Scientist: The target is a DUF3253 domain-containing protein from Alphaproteobacteria: MSDEKKKTDDPIAIFILGELYGAENAVSPDALARAYYKPRAKKEDRPDAWRKYLPAVRQQALHLARTGRINIIRKGEVADPNAPIKGLFKLVIA

The starting binder is a nanobody: EVQLLESGGGEVQPGGSLRLSCAASGFTVDSYAMSWYRQAPGKQREWVSTISILGGTHYAESVKGRFTISRDNAKNTLYLQMSSLRAEDTAVYYCAKGDPRIYGQYDSEAGYDYWGQGTLVTVKP

Structure prediction before any mutation:
């Protein structure tokens, strides 16, 4: 009955797709979190305030990879999005 | 308060070059994706190029290799360097500011919340 609501992309997923669409190189979750934070930054913020977006960026990146929208790249290879992802990775449009 | 003002359009011979500028106010150009669009007479407005927040650049196939998008953060200005111009490049060129709330793919007009008035580029026959 409510399946239509789950088909709408999360705002952070939309942002990830927008940054990856035109990218020549794979993009790290850190870079995406920093970029998402930038228009939302406040003068009094701590230097690491951008990190509050990392969990959501990682969660949405995994969702996008599992639905075939992006690829997760580890050590130059496409990772299986249904397996545990450990360590550093980058993202590209699929 | 957000404003975008394009300039640099004019007439040019085939094979010529022009540089378009888009002066921005009310926001910083490196905090949003920024794009150029163009509209030829009788046609729908079409995407030309995007520079993402992270500085990645992307181009429509029809302009790839001939056009270069860039920005100058100190002047808060977006640029489009056009070279090897052809008659089919004749159009009004618009700059557009990405909407961080709803944009997804940069080649969709729905992803932009502010647009300039446009500057006319005419490539002579």
């Amino acid at each position: 009955m409510s399946d239509e609501k789950k088909k709408t992309d999360d705002p952070i997923a939309i942002f990830i797709l927008g940054e990856l669409y035109g990218a020549e190189n794979a993009v790290s979750p850190d870079a995406l979190a920093r970029a998402y934070y930038k228009p939302r930054a406040k003068k009094e913020d701590r230097p690491d305030a951008w990190r509050k977006y990392l969990p959501a960026v990682r969660q949405q990146a995994l969702h996008l990879a599992r639905t075939g929208r992006i690829n997760i790249i580890r050590k130059g290879e496409v990772a299986d999005p249904n397996a545990p992802i450990k360590g550093l990775f980058k993202l590209v449009i699929a | 308060e957000v404003q975008l003002l394009e300039s640099g359009g004019g007439e040019v011979q085939p094979g010529g070059s022009l540089r378009l500028s888009c002066a921005a106010s009310g926001f910083t150009v490196d905090s949003y994706a920024m794009s150029w669009y163009r509209q030829a007479p009788g046609k729908q407005r079409e995407w030309v190029s995007t520079i993402s927040i992270l500085g990645g650049t992307h181009y429509a196939e029809s302009v790839k290799g001939r056009f270069t998008i860039s920005r100058d953060n100190a002047k808060n200005t977006l640029y489009l360097q056009m070279s090897s111009l052809r008659a089919e490049d004749t159009a009004v060129y618009y700059c557009a500011k990405g909407d961080p709330r709803i944009y997804g793919q940069y080649d969709s007009e729905a992803g932009y919340d502010y647009w300039g008035q446009g500057t006319l580029v005419t490539v002579k026959p």

How does it sit?

Colleague: All structures and binding outcomes here are computed, not measured. Numbering is sequential along each chain, not by antibody convention. In the binder's CDR2 loop, S52 and the backbones of I53 and L54 hydrogen-bond to target E19, while H58 rests on target Y21 and G22. CDR1 reaches target K38 and P39, and CDR3 meets target G18 and Y21.

Scientist: Binder Y32 rests on target P39. Does Y32I reduce the binder's hold?

Colleague: No, the predicted hold is about the same. Isoleucine also meets P39, so that contact apparently needs no ring.

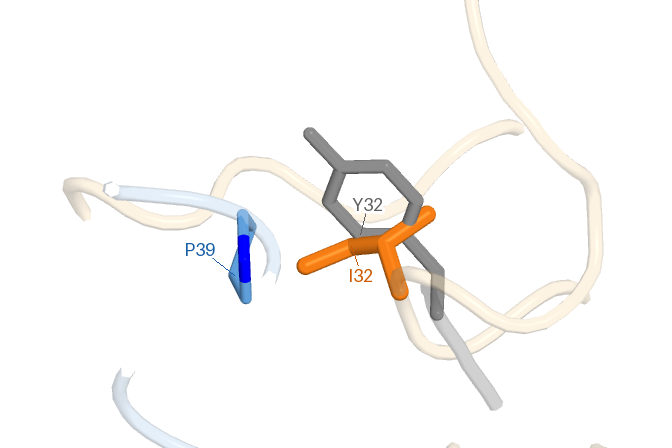
Y32I beside target P39, with the old side chain gray, the new one orange and target residues blue. These views use one predicted model apiece and draw its polar contacts as dashes; a bond that most other predictions lack is treated as absent in the text.

Scientist: Binder D30 forms a salt bridge with target K38, Y32 meets target P39, and S52 and I53 engage target E19. Are D30N, Y32F, S52L and I53R tolerated together?

Colleague: No, predicted affinity falls sharply, and no reliable pose emerges. Losing the acid and the serine hydroxyl may matter, but no substitution is isolated.

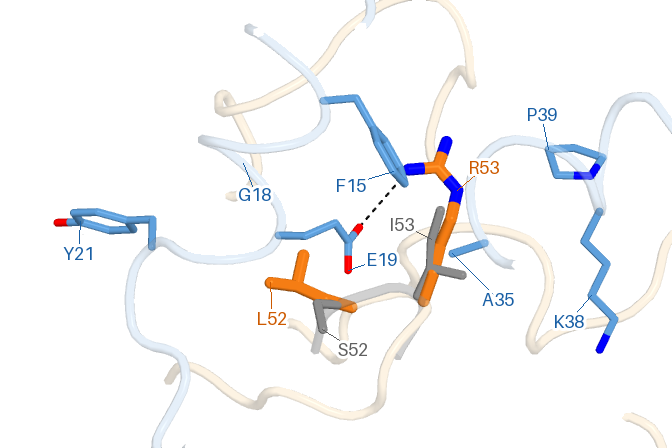
I53R and S52L near target F15, E19 and A35.

Scientist: Binder S31 grazes target K38 and P39. Claim: S31K binds better than the baseline. Agree or disagree?

Colleague: Disagree; it's predicted to be about equal. Lysine lies against K38, where like charges may offset the added contact.

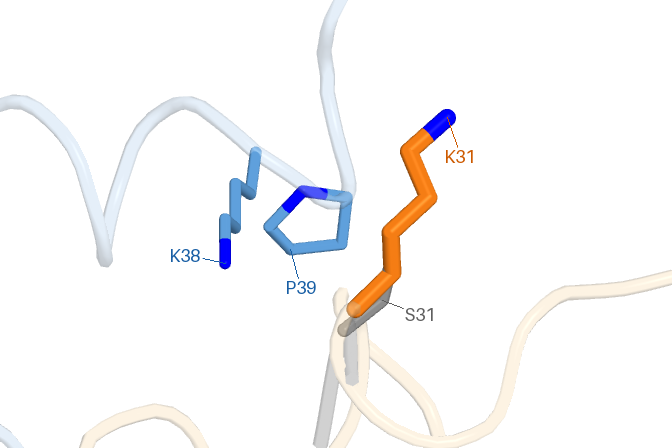
S31K beside target K38 and P39.

Scientist: Binder V29 has no lasting target contact. Does V29F weaken the hold?

Colleague: No, the modelled hold becomes firmer, and V29F joins the baseline. Phenylalanine makes no steady contact either, but the pose shifts: binder S52 packs against target E19, L54 reaches target L32, and T57 pairs backbones with target Y21. The ring may reshape CDR1 from within.

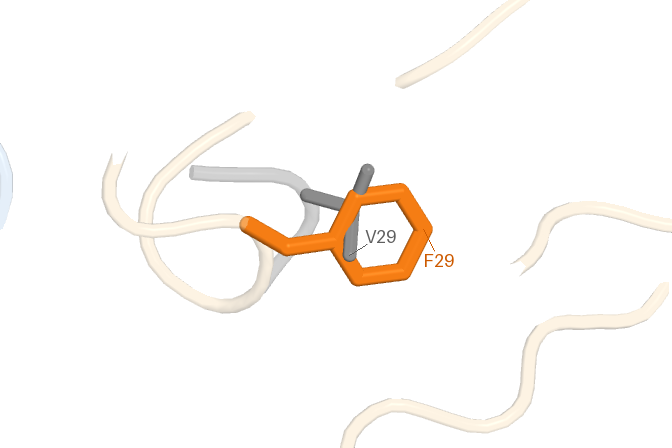
V29F, with no target residue close enough to show.

Scientist: Binder D30, S31 and Y32 cover target K38 and P39, and Y103 touches target F15. Are D30E, S31G, Y32F and Y103F tolerated?

Colleague: No, computed affinity drops. The salt bridge survives, but glycine only skims the target, binder F103 moves to target P11 and I14, and T57 loses its backbone bond. Any of these could contribute.

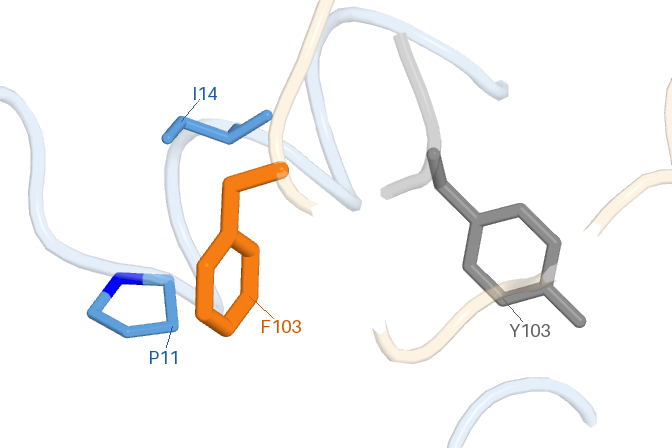
Y103F near target P11 and I14, with the old binder laid onto the new pose.

Scientist: Binder G104 brushes target I14. Claim: G104R improves binding. Agree?

Colleague: Disagree; the prediction is about level. Arginine hardly reaches I14 either, and binder Y103's new contact there brings no evident benefit.

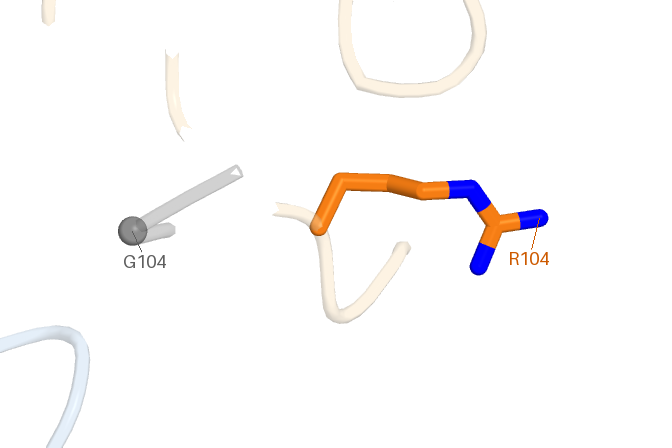
G104R, with the old binder laid onto the new pose and no target residue close enough to show.

Scientist: Binder P100 touches target P39, and its backbone bonds to target R40. Does P100N loosen the hold?

Colleague: No, the predicted hold tightens, so P100N is kept. Both contacts persist, and binder Y103 gains target P11. Removing proline's constraint may let CDR3 settle better.

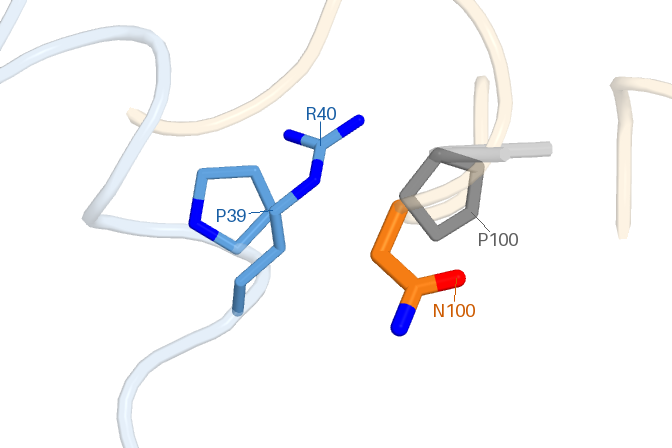
P100N beside target P39 and R40.

Scientist: Binder H58 lies against target G18 and Y21, hydrogen-bonding to G18's backbone. Is H58L tolerated without loss of affinity?

Colleague: No, a loss is predicted. Leucine touches target Y21 and G22 but cannot make that bond. Although binder Y106 bonds to G18 instead, T57's backbone pairing goes, suggesting that histidine helps seat CDR2.

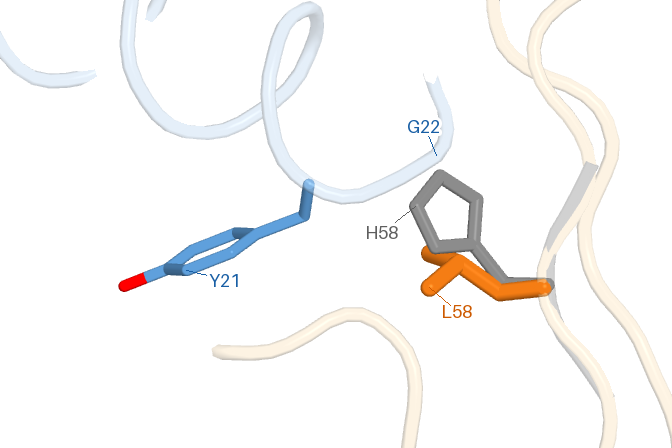
H58L near target Y21 and G22, with the old binder laid onto the new pose.

Scientist: Binder Y32 still meets target P39. Claim: Y32I improves the present baseline. Agree or disagree?

Colleague: Agree, it's predicted to bind better and is carried forward. Isoleucine has no steady target contact, and binder N100 loses its bond to target R40, but Y103 gains packing on target G18 and E19 and a hydrogen bond to E19. This substitution is neutral in the starting design, so its benefit seems to depend on V29F, P100N or both.

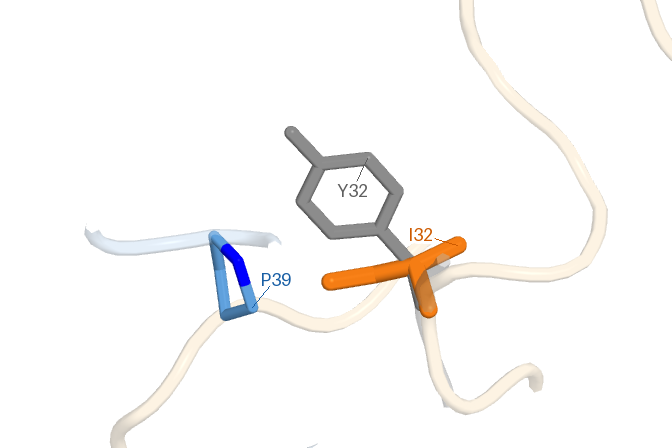
Y32I beside target P39.

Scientist: Binder S52, I53 and Y103 bond to target E19, and T57 to target Y21. Do S52T, I53K, T57S and Y103T together reduce the hold?

Colleague: Yes, the predicted hold is far weaker, with no dependable pose. Threonine probably cannot match tyrosine's reach, though the other substitutions may contribute.

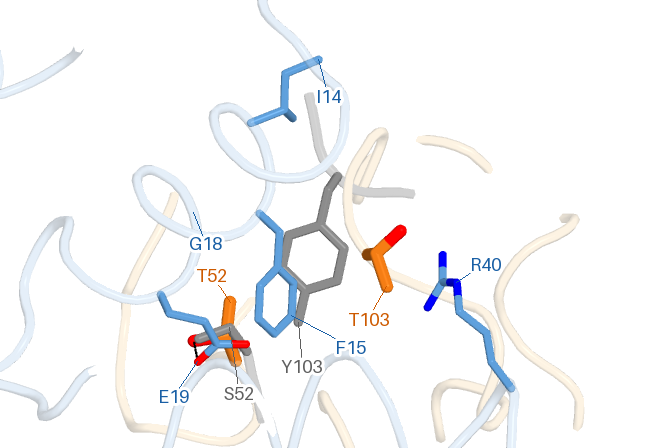
Y103T and S52T near target F15, G18 and E19.

Scientist: Binder H58 still bonds to target G18 and touches target Y21. Is H58V tolerated?

Colleague: No, modelled affinity drops steeply. Valine keeps only Y21, the pose shifts, and binder T57's backbone bond breaks. The missing polar ring is again a likely cause.

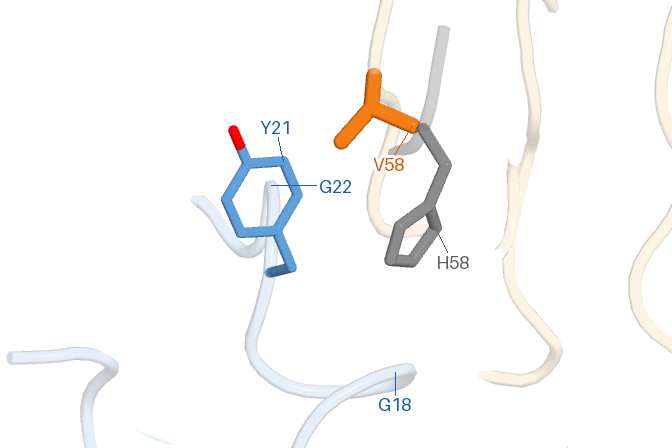
H58V beside target G18, Y21 and G22.

Scientist: Binder S52 bonds to target E19, D99 has no steady contact, N100 touches target P39 and R40, and Y106 skims target G18. Claim: the S52T, D99N, N100W and Y106W variant binds better. Agree?

Colleague: Agree, computed binding improves, and all four enter the baseline. Binder T52 keeps the E19 bond, W100 covers P39 and R40, and neither N99 nor W106 makes lasting contact. Binder I53 trades target A35 for F15, while Y103 adds target I14 and a bond to E19's backbone. Better packing may explain it, but no single substitution earns the credit.

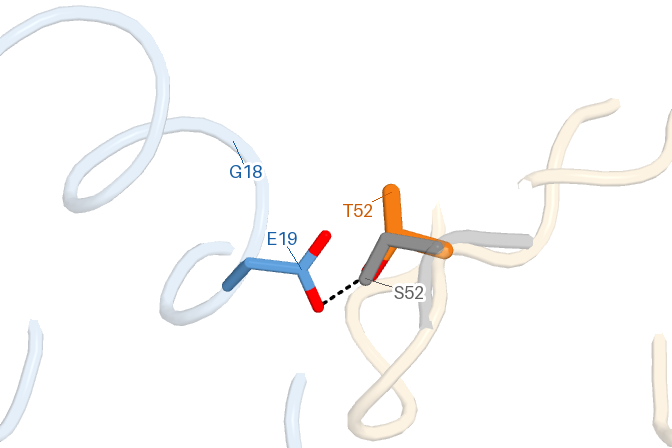
S52T beside target G18 and E19.

Scientist: Binder L54 meets target E19, A31, L32 and A35, while G55 grazes target E19, G22 and A23. Binder W100 covers target P39 and R40, and Y103 bonds to target F15 and E19. Do L54I, G55K, W100T and Y103F weaken the hold?

Colleague: Yes, a much weaker hold is expected. Isoleucine keeps leucine's contacts and adds target V27, lysine stays peripheral, and threonine still meets P39 and R40. Binder F103 loses tyrosine's hydrogen bonds and turns toward target Y36 and R40. The missing hydroxyl is a suspect, though not isolated.

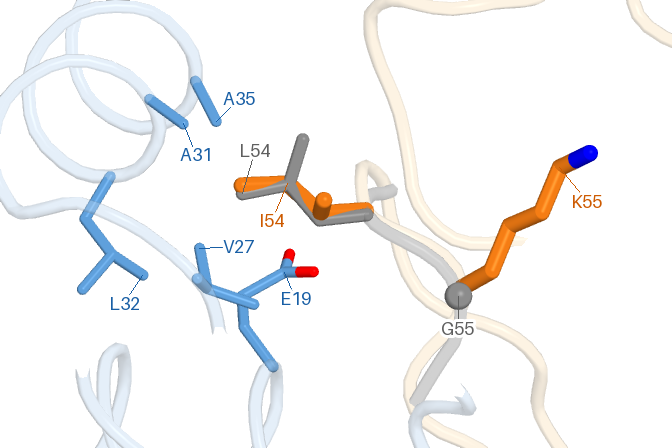
L54I and G55K near target E19, V27, A31, L32 and A35.

Scientist: Binder I53 touches target F15, T57 bonds to target Y21 and G22, and W100 and Y103 sit as before. Are I53W, T57H, W100R and Y103V tolerated?

Colleague: No, much predicted affinity is lost. Tryptophan and histidine preserve their positions' bonds, but arginine keeps only target P39, and valine touches target F15 and Y36 without hydrogen bonds. That suggests, without proving, that CDR3 bears the cost.

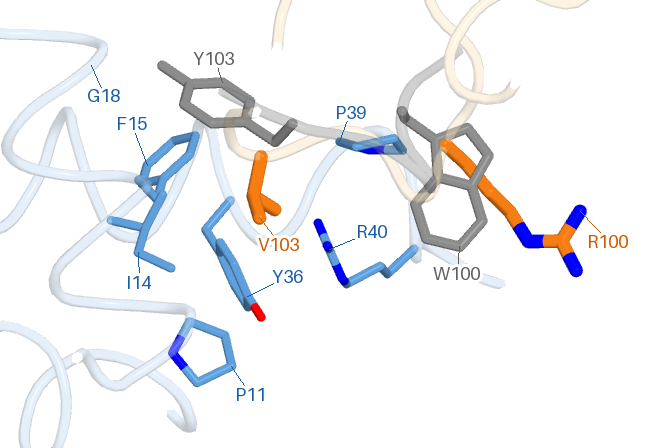
Y103V and W100R near target F15, Y36, P39 and R40.

Scientist: Binder T52 hydrogen-bonds to target E19. Claim: T52L beats the baseline. Agree or disagree?

Colleague: Disagree; it's predicted to bind far worse. Leucine touches target G18 and E19 without that bond, and binder W100 leaves target P39 and R40. New backbone bonds from binder G55 and G56 to E19 apparently cannot replace a small hydroxyl side chain.

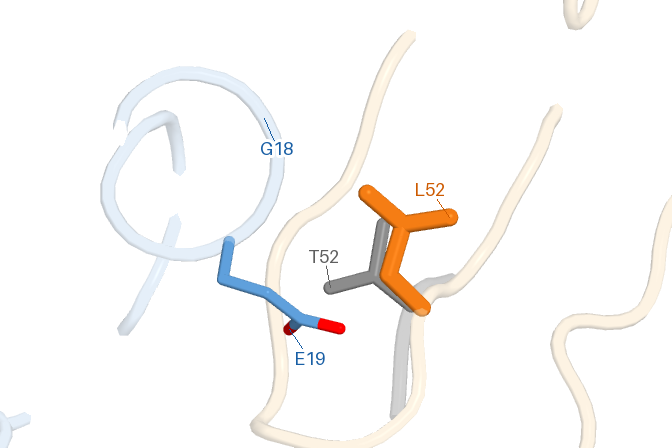
T52L beside target G18 and E19.

Scientist: Binder G56 pairs backbones with target E19. Does G56L reduce the hold?

Colleague: Yes, the computed hold is greatly reduced, and the pose is uncertain. This turn may need glycine's small size or flexibility.

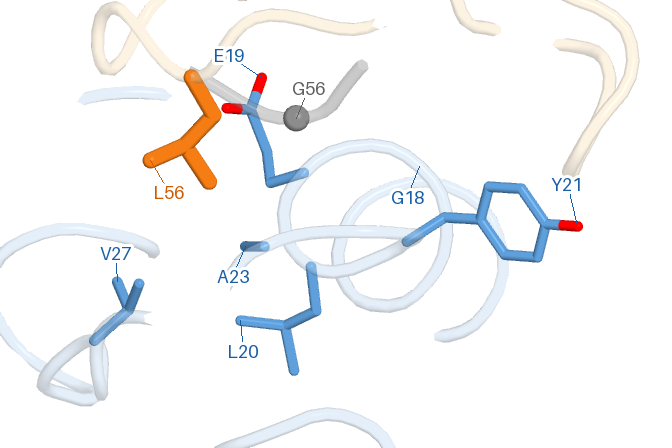
G56L near target E19, Y21, A23 and V27.

Scientist: Binder H58 retains its bond to target G18. Is H58F tolerated?

Colleague: No, expected affinity falls heavily. Phenylalanine touches only target Y21, and binder G56 and T57 lose bonds to target E19 and G22. A ring alone seems insufficient: like leucine and valine, it lacks histidine's hydrogen-bonding nitrogens.

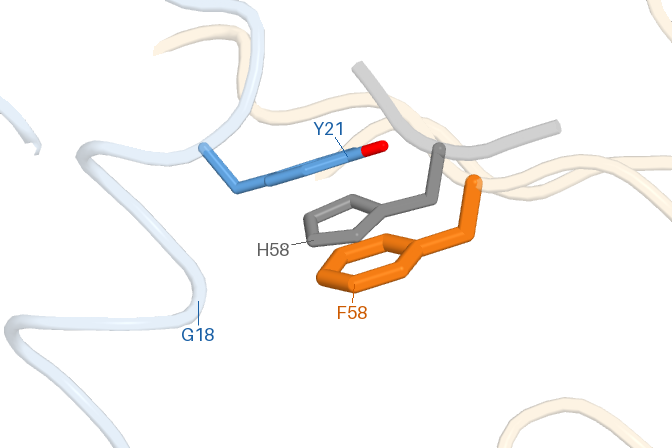
H58F beside target G18 and Y21.

Scientist: Binder T28 brushes target K38, while I53, G56 and Y103 bond to target E19. Claim: combining T28H, I53M, G56D and Y103R improves binding. Agree?

Colleague: Disagree; modelled binding is far worse, with no trustworthy pose. Aspartate may crowd the turn or repel E19, and losing the tyrosine could add to that.

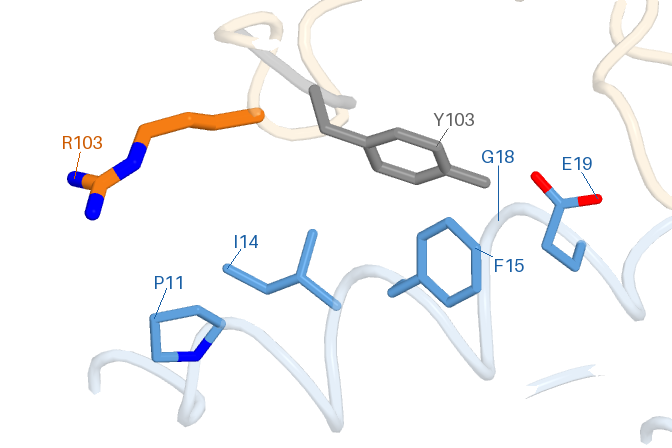
Y103R near target I14, F15 and E19, with the variant laid onto the earlier design's pose.

Scientist: Does T28W, at that same glancing contact with target K38, weaken the hold?

Colleague: No, the predicted hold is essentially unaffected. Tryptophan finds no steady partner, probably because it lies at the interface's edge.

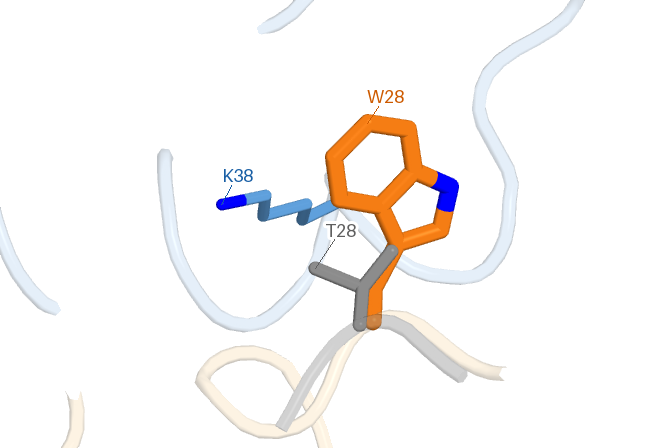
T28W near target K38.

Scientist: Which design is best overall?

Colleague: The one carrying V29F, Y32I, S52T, D99N, P100W and Y106W. It has a confidently modelled interface and is predicted to bind far better than the start: EVQLLESGGGEVQPGGSLRLSCAASGFTFDSIAMSWYRQAPGKQREWVSTITILGGTHYAESVKGRFTISRDNAKNTLYLQMSSLRAEDTAVYYCAKGNWRIYGQWDSEAGYDYWGQGTLVTVKP

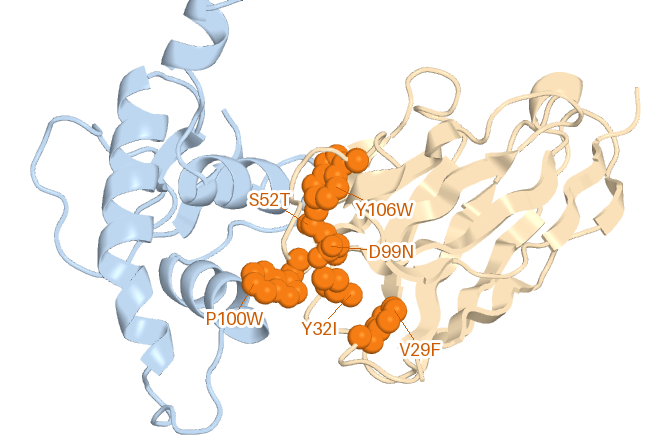
The final complex, with the target pale blue, the binder pale orange and side chains that differ from the start as orange spheres.

Scientist: What does this target want from a binder?

Colleague: The predictions favor surrounding target E19 with hydrogen bonds, from serine or threonine at binder position 52, the backbones of I53, L54 and G56, and tyrosine at 103, although that tyrosine is only replaced alongside other substitutions. Binder H58 and T57 secure the neighboring target backbone at G18, Y21 and G22.

Around that center, they favor nonpolar packing, with binder I53 on target F15 and L54 on target A31, L32 and A35. Binder D30 pairs with target K38, and W100 covers target P39 and R40. Binder F29 and I32 appear to help indirectly.

They disfavor leucine at binder position 52, a bulky replacement for G56 and nonpolar replacements for H58, while the larger side chains tried at 28, 31 and 104 bring no clear gain.